# Changing a nanobody against a DUF5678 protein

The target is a DUF5678 domain-containing protein, possibly just one domain of it, and the binder is a nanobody. Every structure here, and every gain, loss or neutral effect, is a computational estimate rather than a measurement.

Target sequence: MKENMQNNLDLATMDSWYADHFEELLEKYAGKAIAVLNNEVVAVADTEQEADQLAREEHPNQVPLVLAIPTEEELVCLL

Starting nanobody: QVQLVESGGGLVQTGDSLRLSCAASGRTSDRSPMGWFRQAPGKERELVAAITWLFGIAYYADFAKGRFTISRDNAKNMLYLRMSSLKPEDTAVYYCAAGDSSGSNLLLGNPAYWGQGTQVTVSS

Co-folded model of the target and the binder:
Amino acid sequence: MKENMQNNLDLATMDSWYADHFEELLEKYAGKAIAVLNNEVVAVADTEQEADQLAREEHPNQVPLVLAIPTEEELVCLL
Amino acid sequence: QVQLVESGGGLVQTGDSLRLSCAASGRTSDRSPMGWFRQAPGKERELVAAITWLFGIAYYADFAKGRFTISRDNAKNMLYLRMSSLKPEDTAVYYCAAGDSSGSNLLLGNPAYWGQGTQVTVSS
């Protein structure tokens, strides 16, 4: 039975979710890519493509959101 | 009140790469997601990829993963789609789309704004 919970996802709210969890995500995943389903990290990899693939393998009827988590060095290059 | 203008389409061969661009103008305080849709002849318009405004959190349709990359440059109000390893089945009109703060949802195929489209044709 495939999961349909992705249907409630609103992309517009994901920036707020990330901002609310930013320090935790940075501590855990700096320099990695993550895949997110239902506001939960479900895969971690070296690239977004790998994280996306891992998430889809575990949740084949859902499509994850992906992002790369910056390193501390990348954060200081904001300007 | 957002205007979206796509460019970068054209005729390419199987295996080629192509970068689409979308220039956005008008209301600038909208911090909303943007995305690319495509429509092949006789088919329904389908979401290709979408990206959030602030942190660049991306969605990719299954057919796009590993081959397409969405990005945006907020300073220039530009949205991009880099397409690689193109196949004849990628032939379509590609549309830039944008959400707004009033209930649009790109993942449900319901953006607030559409561009006029740019044709991509991939030959064998």
């Amino acid at each position: 039975m495939k999961e349909n919970m992705q249907n409630n996802l609103d992309l517009a709210t994901m920036d707020s979710w990330y901002a609310d969890h930013f320090e935790e995500l940075l501590e855990k995943y700096a320099g990695k890519a993550i895949a997110v389903l239902n506001n939960e990290v479900v895969a971690v990899a070296d690239t977004e493509q790998e994280a996306d693939q891992l998430a889809r393998e575990e949740h084949p009827n859902q499509v994850p959101l992906v992002l790369a988590i910056p390193t501390e060095e990348e954060l200081v290059c904001l300007l | 009140q957002v205007q979206l203008v796509e460019s970068g389409g054209g005729l390419v061969q199987t295996g080629d790469s192509l970068r689409l661009s979308c220039a956005a103008s008008g209301r600038t305080s909208d911090r909303s997601p943007m995305g690319w849709f495509r429509q092949a002849p006789g088919k329904e318009r389908e979401l290709v990829a979408a990206i959030t405004w602030l942190f660049g959190i991306a969605y990719y349709a299954d057919f796009a993963k590993g081959r397409f990359t969405i990005s945006r440059d907020n300073a220039k109000n530009m949205l991009y789609l880099r397409m690689s390893s193109l196949k004849p089945e990628d032939t379509a009109v590609y549309y830039c789309a944008a959400g707004d703060s009033s209930g649009s949802n790109l993942l449900l195929g319901n953006p607030a704004y559409w561009g006029q489209g740019t044709q991509v044709t991939v030959s064998s």

Residues are numbered sequentially along each chain, not by an antibody scheme.

The starting nanobody sits mainly on its CDR2 loop. Its Thr52 and the backbone of Trp53, Leu54 and Phe55 hydrogen-bond to target Asp15. Further along, Ile57 and Tyr59 lie against hydrophobic target residues, while Ala58 pairs backbone to backbone with target Val66. Pro33 in CDR1 and Asn105 and Leu107 in CDR3 meet the target between Leu9 and Ala12, and framework residues Tyr60, Asp62 and Lys65 gather around target Arg56.

Each mutant is compared with the parent sequence, the best design so far. All changes are in the nanobody.

## T52A and Y59F

What happens when CDR2 gives up two hydroxyl groups?

Result: The mutant ranks lower than the parent sequence. Ala52 cannot make threonine's hydrogen bond to target Asp15, while Phe59 still rests on target Val63 and Leu65. The nanobody also loses contacts with target Val66 and Arg56. The missing Asp15 bond is a plausible cause, but neither change is tested alone.

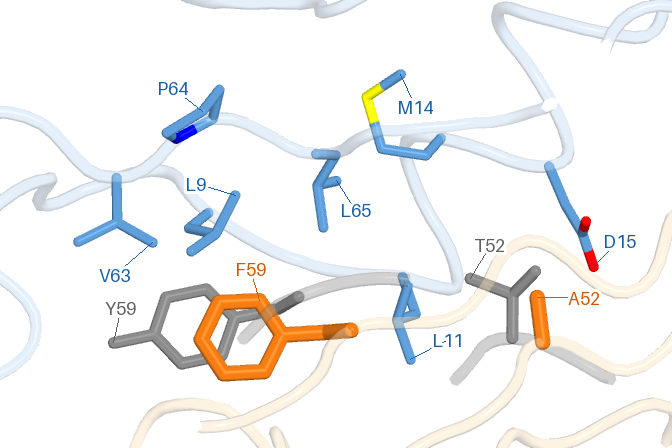
T52A and Y59F near target Asp15, Val63 and Leu65, with old side chains gray, new ones orange and target residues blue. Here and below, any dashes link polar atoms that lie close in one sampled model; the text follows the consensus of the predictions, so the two can differ.

## A58R and L107I

How does an arginine in CDR2 fare alongside an isoleucine in CDR3?

Result: The pair is predicted to improve binding greatly. Arg58 keeps alanine's backbone bond to target Val66, and its long, positive side chain adds packing and a salt bridge with Glu48 on a target helix. Ile107 covers target Leu9 and Leu11 as leucine did, so the salt bridge is the likelier explanation, though it is not isolated. Both changes enter the parent sequence.

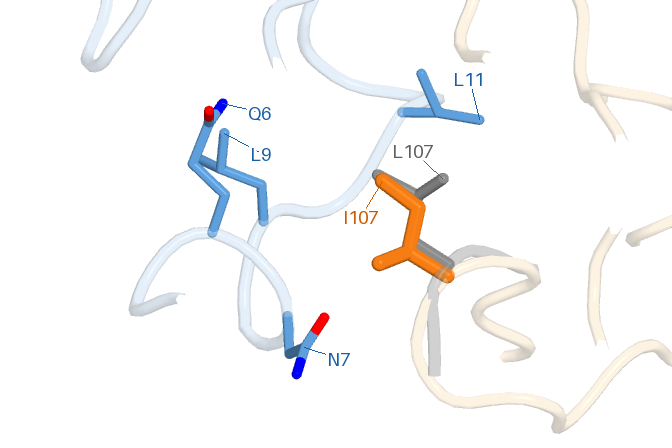
L107I beside target Leu9 and Leu11.

## L108K

What if a CDR3 leucine becomes a charged lysine?

Result: This mutant scores above the parent sequence, and L108K is carried forward. Neither residue makes a lasting contact with the target, so the contacts do not explain the gain.

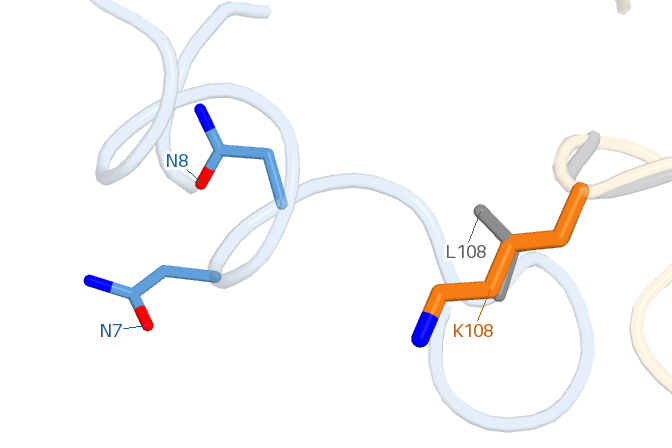
L108K with target Asn7 and Asn8.

## R58T and I107L

What follows from putting threonine at 58 and returning 107 to leucine?

Result: The mutant is expected to be a much weaker binder. Thr58 retains the backbone bond to target Val66 but, being short and neutral, forms no salt bridge with Glu48. Leu107 touches target Leu11 but not Leu9, and packing on target Leu65 and Val66 is lost elsewhere. Arg58 may help seat the surrounding loop.

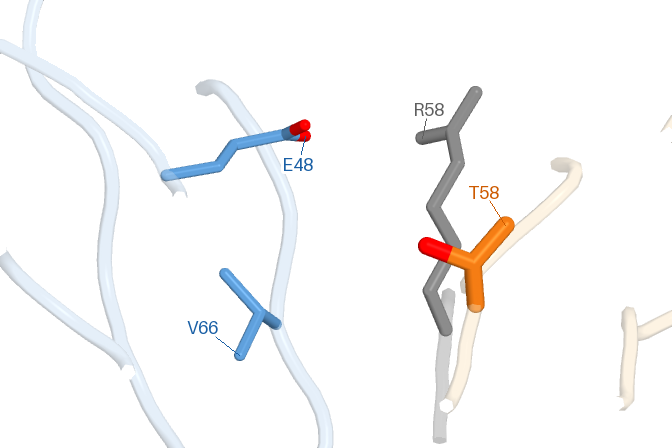
R58T beside target Glu48 and Val66.

## L54F and R58F

How does CDR2 take two phenylalanines?

Result: It ranks far lower in this form. The parent sequence meets target Asp15 through Leu54 and Glu48 through Arg58, but the mutant cannot be placed reliably on the target. Phenylalanine cannot form a salt bridge, which may be part of the reason.

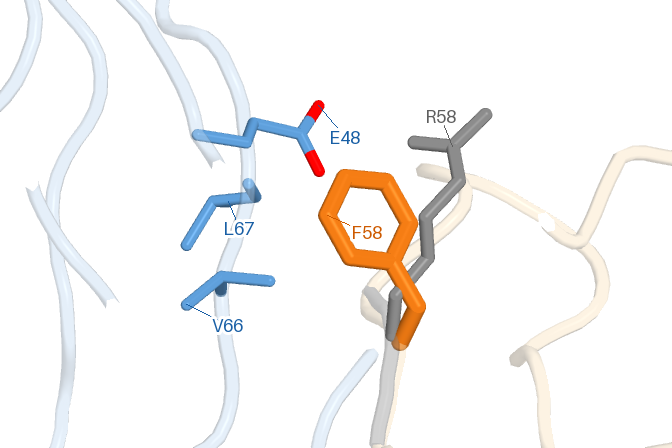
R58F laid onto the earlier design's pose, near target Glu48, Val66 and Leu67.

## I57T and R58W

What about a small polar residue at 57 next to a bulky ring at 58?

Result: These changes are predicted to impair binding severely. No dependable bound arrangement emerges, so the new contacts are unknown. Either change could matter, since Ile57 was lying against target Met14, Leu65 and Leu67, and Arg58 was pairing with target Glu48.

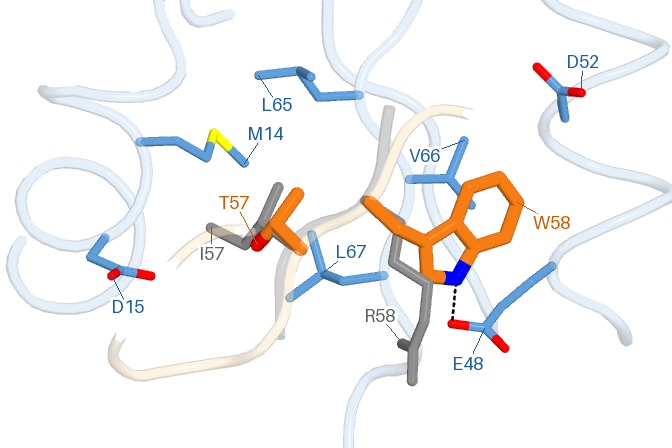
I57T and R58W among target Met14, Glu48, Leu65 and Leu67.

## L54E and G56K

What do opposite charges do at the tip of CDR2?

Result: The mutant scores about level with the parent sequence, which stays as it is. Glu54 keeps leucine's packing and backbone bond to target Asp15, while Lys56, like glycine, only grazes the target. A bond made by the backbone may explain why even an acidic side chain is tolerated here.

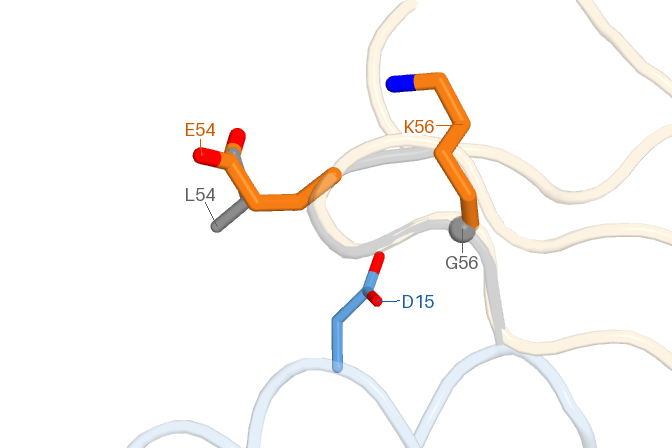
L54E and G56K near target Asp15.

## P33S and R58N

How do serine in CDR1 and asparagine in CDR2 fare together?

Result: They leave the mutant ranking far lower. Ser33 keeps proline's contact with target Leu11 but loses Ala12, which nanobody Ser32 picks up. Asn58 hydrogen-bonds to target Glu48 and Val66, yet nanobody Trp53 loses its bond to target Asp15. A neutral hydrogen bond may be a poor substitute for the salt bridge, though losing proline could matter as much.

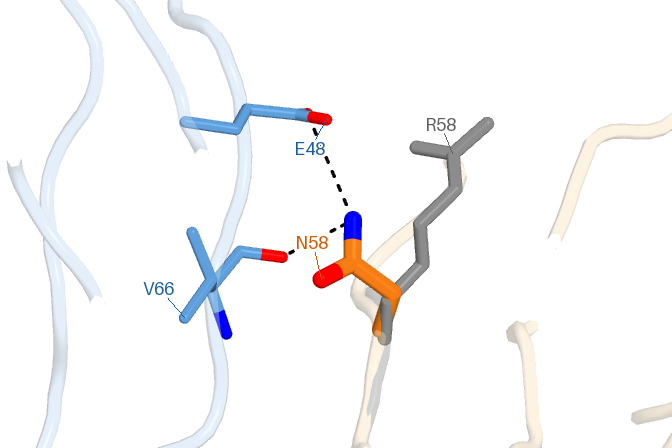
R58N beside target Glu48 and Val66.

## P33K

What does lysine do at position 33?

Result: A much weaker binder is expected. Proline's compact ring sits on target Leu11 and Ala12, whereas the lysine mutant has no reliable placement. A long, charged side chain probably suits this nonpolar patch poorly.

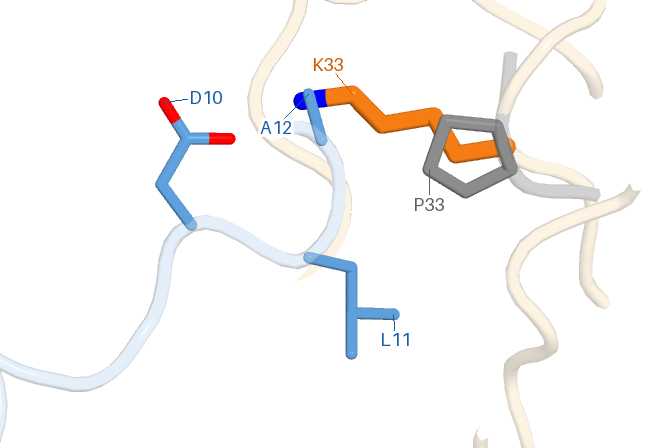
P33K laid onto the earlier design's pose, near target Leu11 and Ala12.

## T52K

What happens with a positive charge at position 52?

Result: The mutant scores far below the parent sequence. Thr52 touches target Leu11 and hydrogen-bonds to Asp15. Lysine could in principle pair with that aspartate, but no convincing complex is predicted, perhaps because the space is too tight.

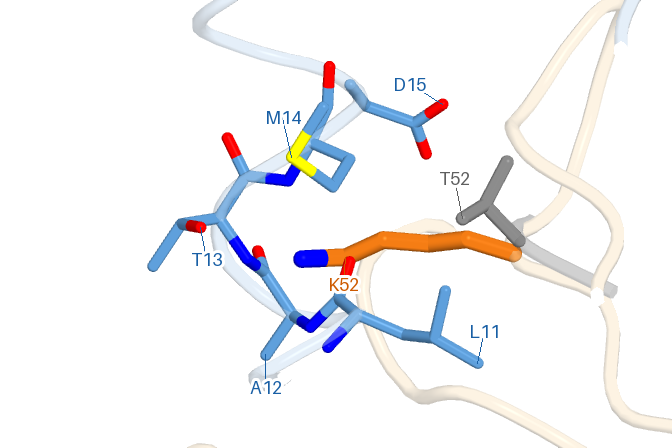
T52K laid onto the earlier design's pose, near target Leu11 and Asp15.

## I57Q

How does glutamine compare with isoleucine at 57?

Result: This change is predicted to impair binding sharply. Gln57 gains a hydrogen bond to the backbone of target Met14 and still touches Met14 and Leu67, but loses Leu65. The new bond apparently does not repay the cost of putting a polar amide among hydrophobic residues.

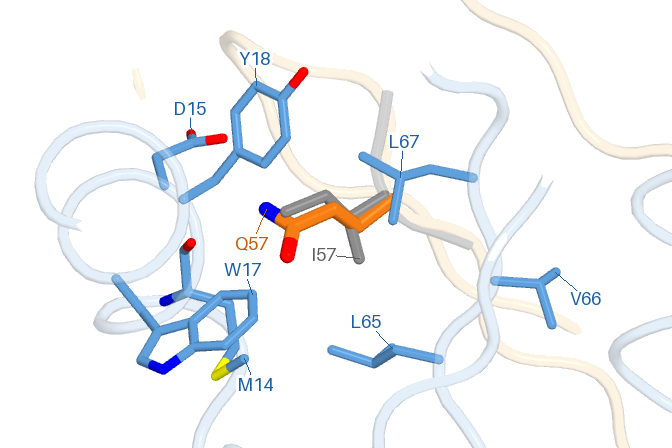
I57Q among target Met14, Leu65 and Leu67.

## P33L and I51M

What comes of hydrophobic swaps in both CDR1 and CDR2?

Result: The mutant ranks far lower. In the parent sequence, Pro33 rests on target Leu11 and Ala12, while Ile51 only brushes Leu11. The mutant's position on the target is too uncertain for contacts to explain the drop.

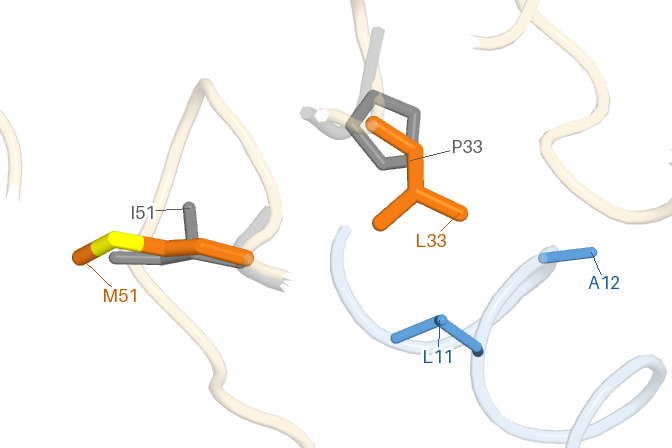
P33L and I51M near target Leu11 and Ala12.

## P33A and I57F

What if position 33 shrinks while 57 grows?

Result: The combination is expected to be a far weaker binder. Phe57 keeps isoleucine's partners and adds target Trp17, Tyr18 and Val66. However, Ala33 loses target Ala12, and nanobody Tyr60 and Asn105 lose contacts with target Val66 and Leu9, respectively. The ring may gain local packing at the expense of the wider fit, but P33A could also be responsible.

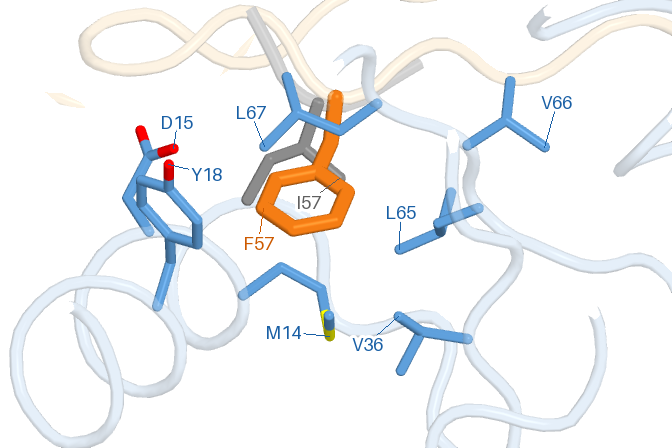
I57F among target Met14, Tyr18, Leu65 and Leu67.

## T52E and L54G

How does the nanobody respond to glutamate at 52 and glycine at 54?

Result: It scores far below the parent sequence. Both original residues contact target Asp15, and the mutant yields no trustworthy complex. Glutamate may crowd or repel that aspartate, and glycine may loosen the loop around it.

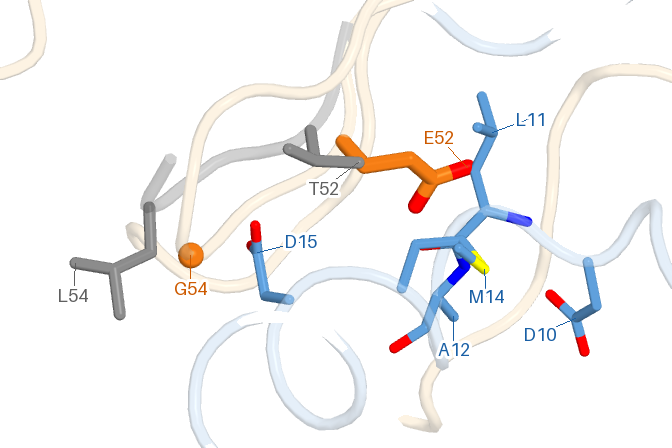
T52E and L54G laid onto the earlier design's pose, near target Leu11 and Asp15.

## W53H and G56N

What do a smaller ring at 53 and an amide at 56 bring?

Result: Together they are predicted to improve binding, and both join the parent sequence. His53 keeps tryptophan's backbone bond to target Asp15. Asn56 skims target Val66 and Leu67, where glycine skimmed Asp15 and Val66, and nanobody Phe55 loses its contact with target Ala19. These shifts do not account for the gain.

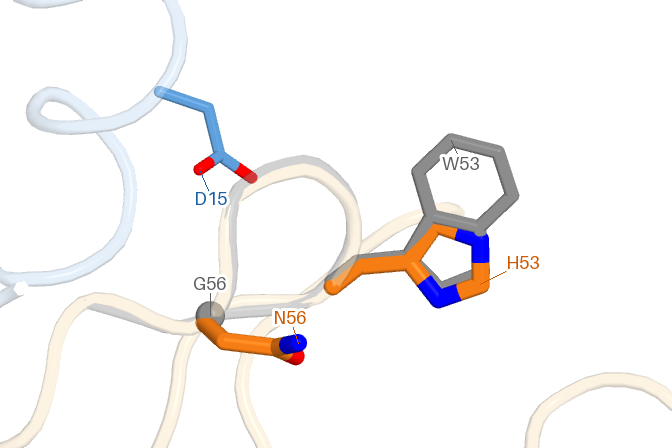
W53H and G56N near target Asp15.

## F55T and Y59F

What happens when position 55 loses its ring and 59 its hydroxyl?

Result: The mutant ranks far lower than the new parent sequence. Phe55 was lying against target Asp15 and Tyr18, and Tyr59 against target Leu9, Val63 and Leu65, but the mutant cannot be positioned with confidence. Lost aromatic packing at 55 is a plausible cause, though Y59F may contribute.

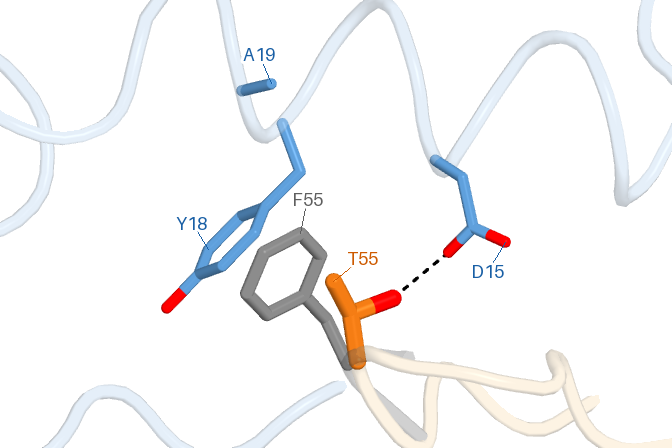
F55T beside target Asp15, Tyr18 and Ala19.

## P33L

How does leucine at 33 fare as a single change?

Result: It is predicted to impair binding greatly. Leu33 touches target Leu11 and Ala12 just as proline does. Elsewhere, nanobody Gly66 gains a backbone bond to target Gln49, and nanobody Asn105 loses its packing on target Asp10. The contacts explain little, so proline's compact shape or rigidity may be what counts.

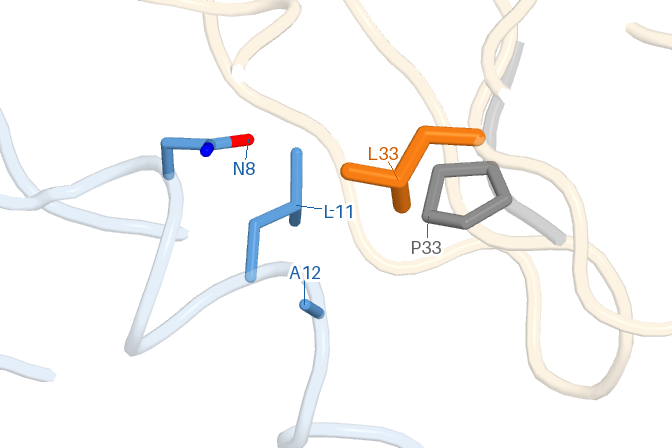
P33L beside target Leu11 and Ala12.

## R58G and Y59L

What is the effect of smaller residues at both 58 and 59?

Result: This mutant is expected to be a much weaker binder. Gly58 preserves the backbone bond to target Val66 but has no side chain to reach Glu48. Leu59 holds target Val63 and Leu65 but lets go of Leu9, and nanobody Pro33, Ile57 and Asn105 also lose some packing. The drop fits a role for the salt bridge, without isolating it.

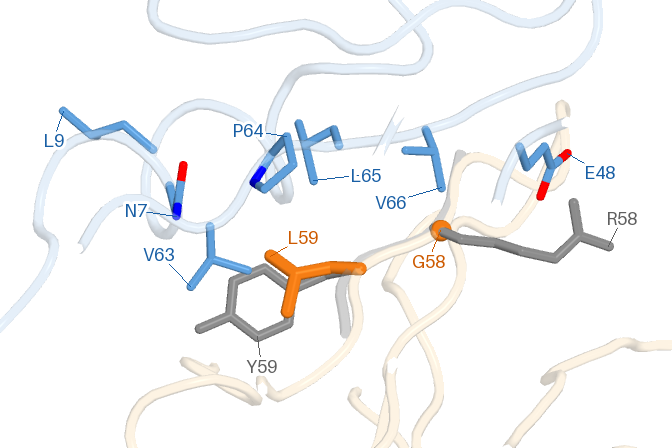
R58G and Y59L among target Leu9, Glu48, Val63 and Val66.

## The final design: W53H, G56N, A58R, L107I and L108K

The best design carries these five changes. It ranks far higher than the starting nanobody, and its interface is predicted with confidence.

Final sequence: QVQLVESGGGLVQTGDSLRLSCAASGRTSDRSPMGWFRQAPGKERELVAAITHLFNIRYYADFAKGRFTISRDNAKNMLYLRMSSLKPEDTAVYYCAAGDSSGSNLIKGNPAYWGQGTQVTVSS

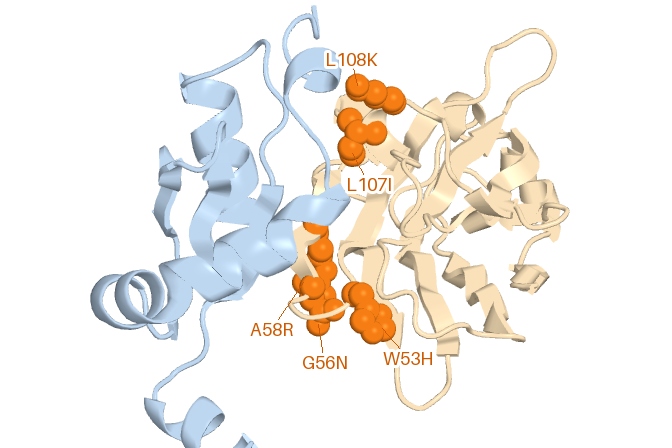
The final complex, with the target pale blue, the nanobody pale orange and the side chains that differ from the start as orange spheres.

## What this target wants from a binder

The predictions favor a CDR2 loop that holds target Asp15 with a small hydrogen-bonding residue, Thr52, and the backbone of positions 53 to 55. Side chains at 53, 54 and 56 allow some variation. A long, positive Arg58 facing target Glu48 also appears favored: every mutant that replaces it ranks far lower, though each carries a second change.

The target's nonpolar surface is best matched, in these models, by a compact Pro33 on target Leu11 and Ala12 and an aliphatic Ile57 on target Met14, Leu65 and Leu67. The nanobody's aromatic Phe55 and Tyr59 and branched Ile107 extend that packing, while its framework Asp62 pairs with target Arg56. Lysine is favored over leucine at 108 despite having no steady contact.

The predictions argue against long, charged residues at 52, polar residues at 57, and replacing Pro33 or Arg58. They also favor preserving the whole interface over adding a local contact, since several mutants gain a hydrogen bond or extra packing and still rank far lower.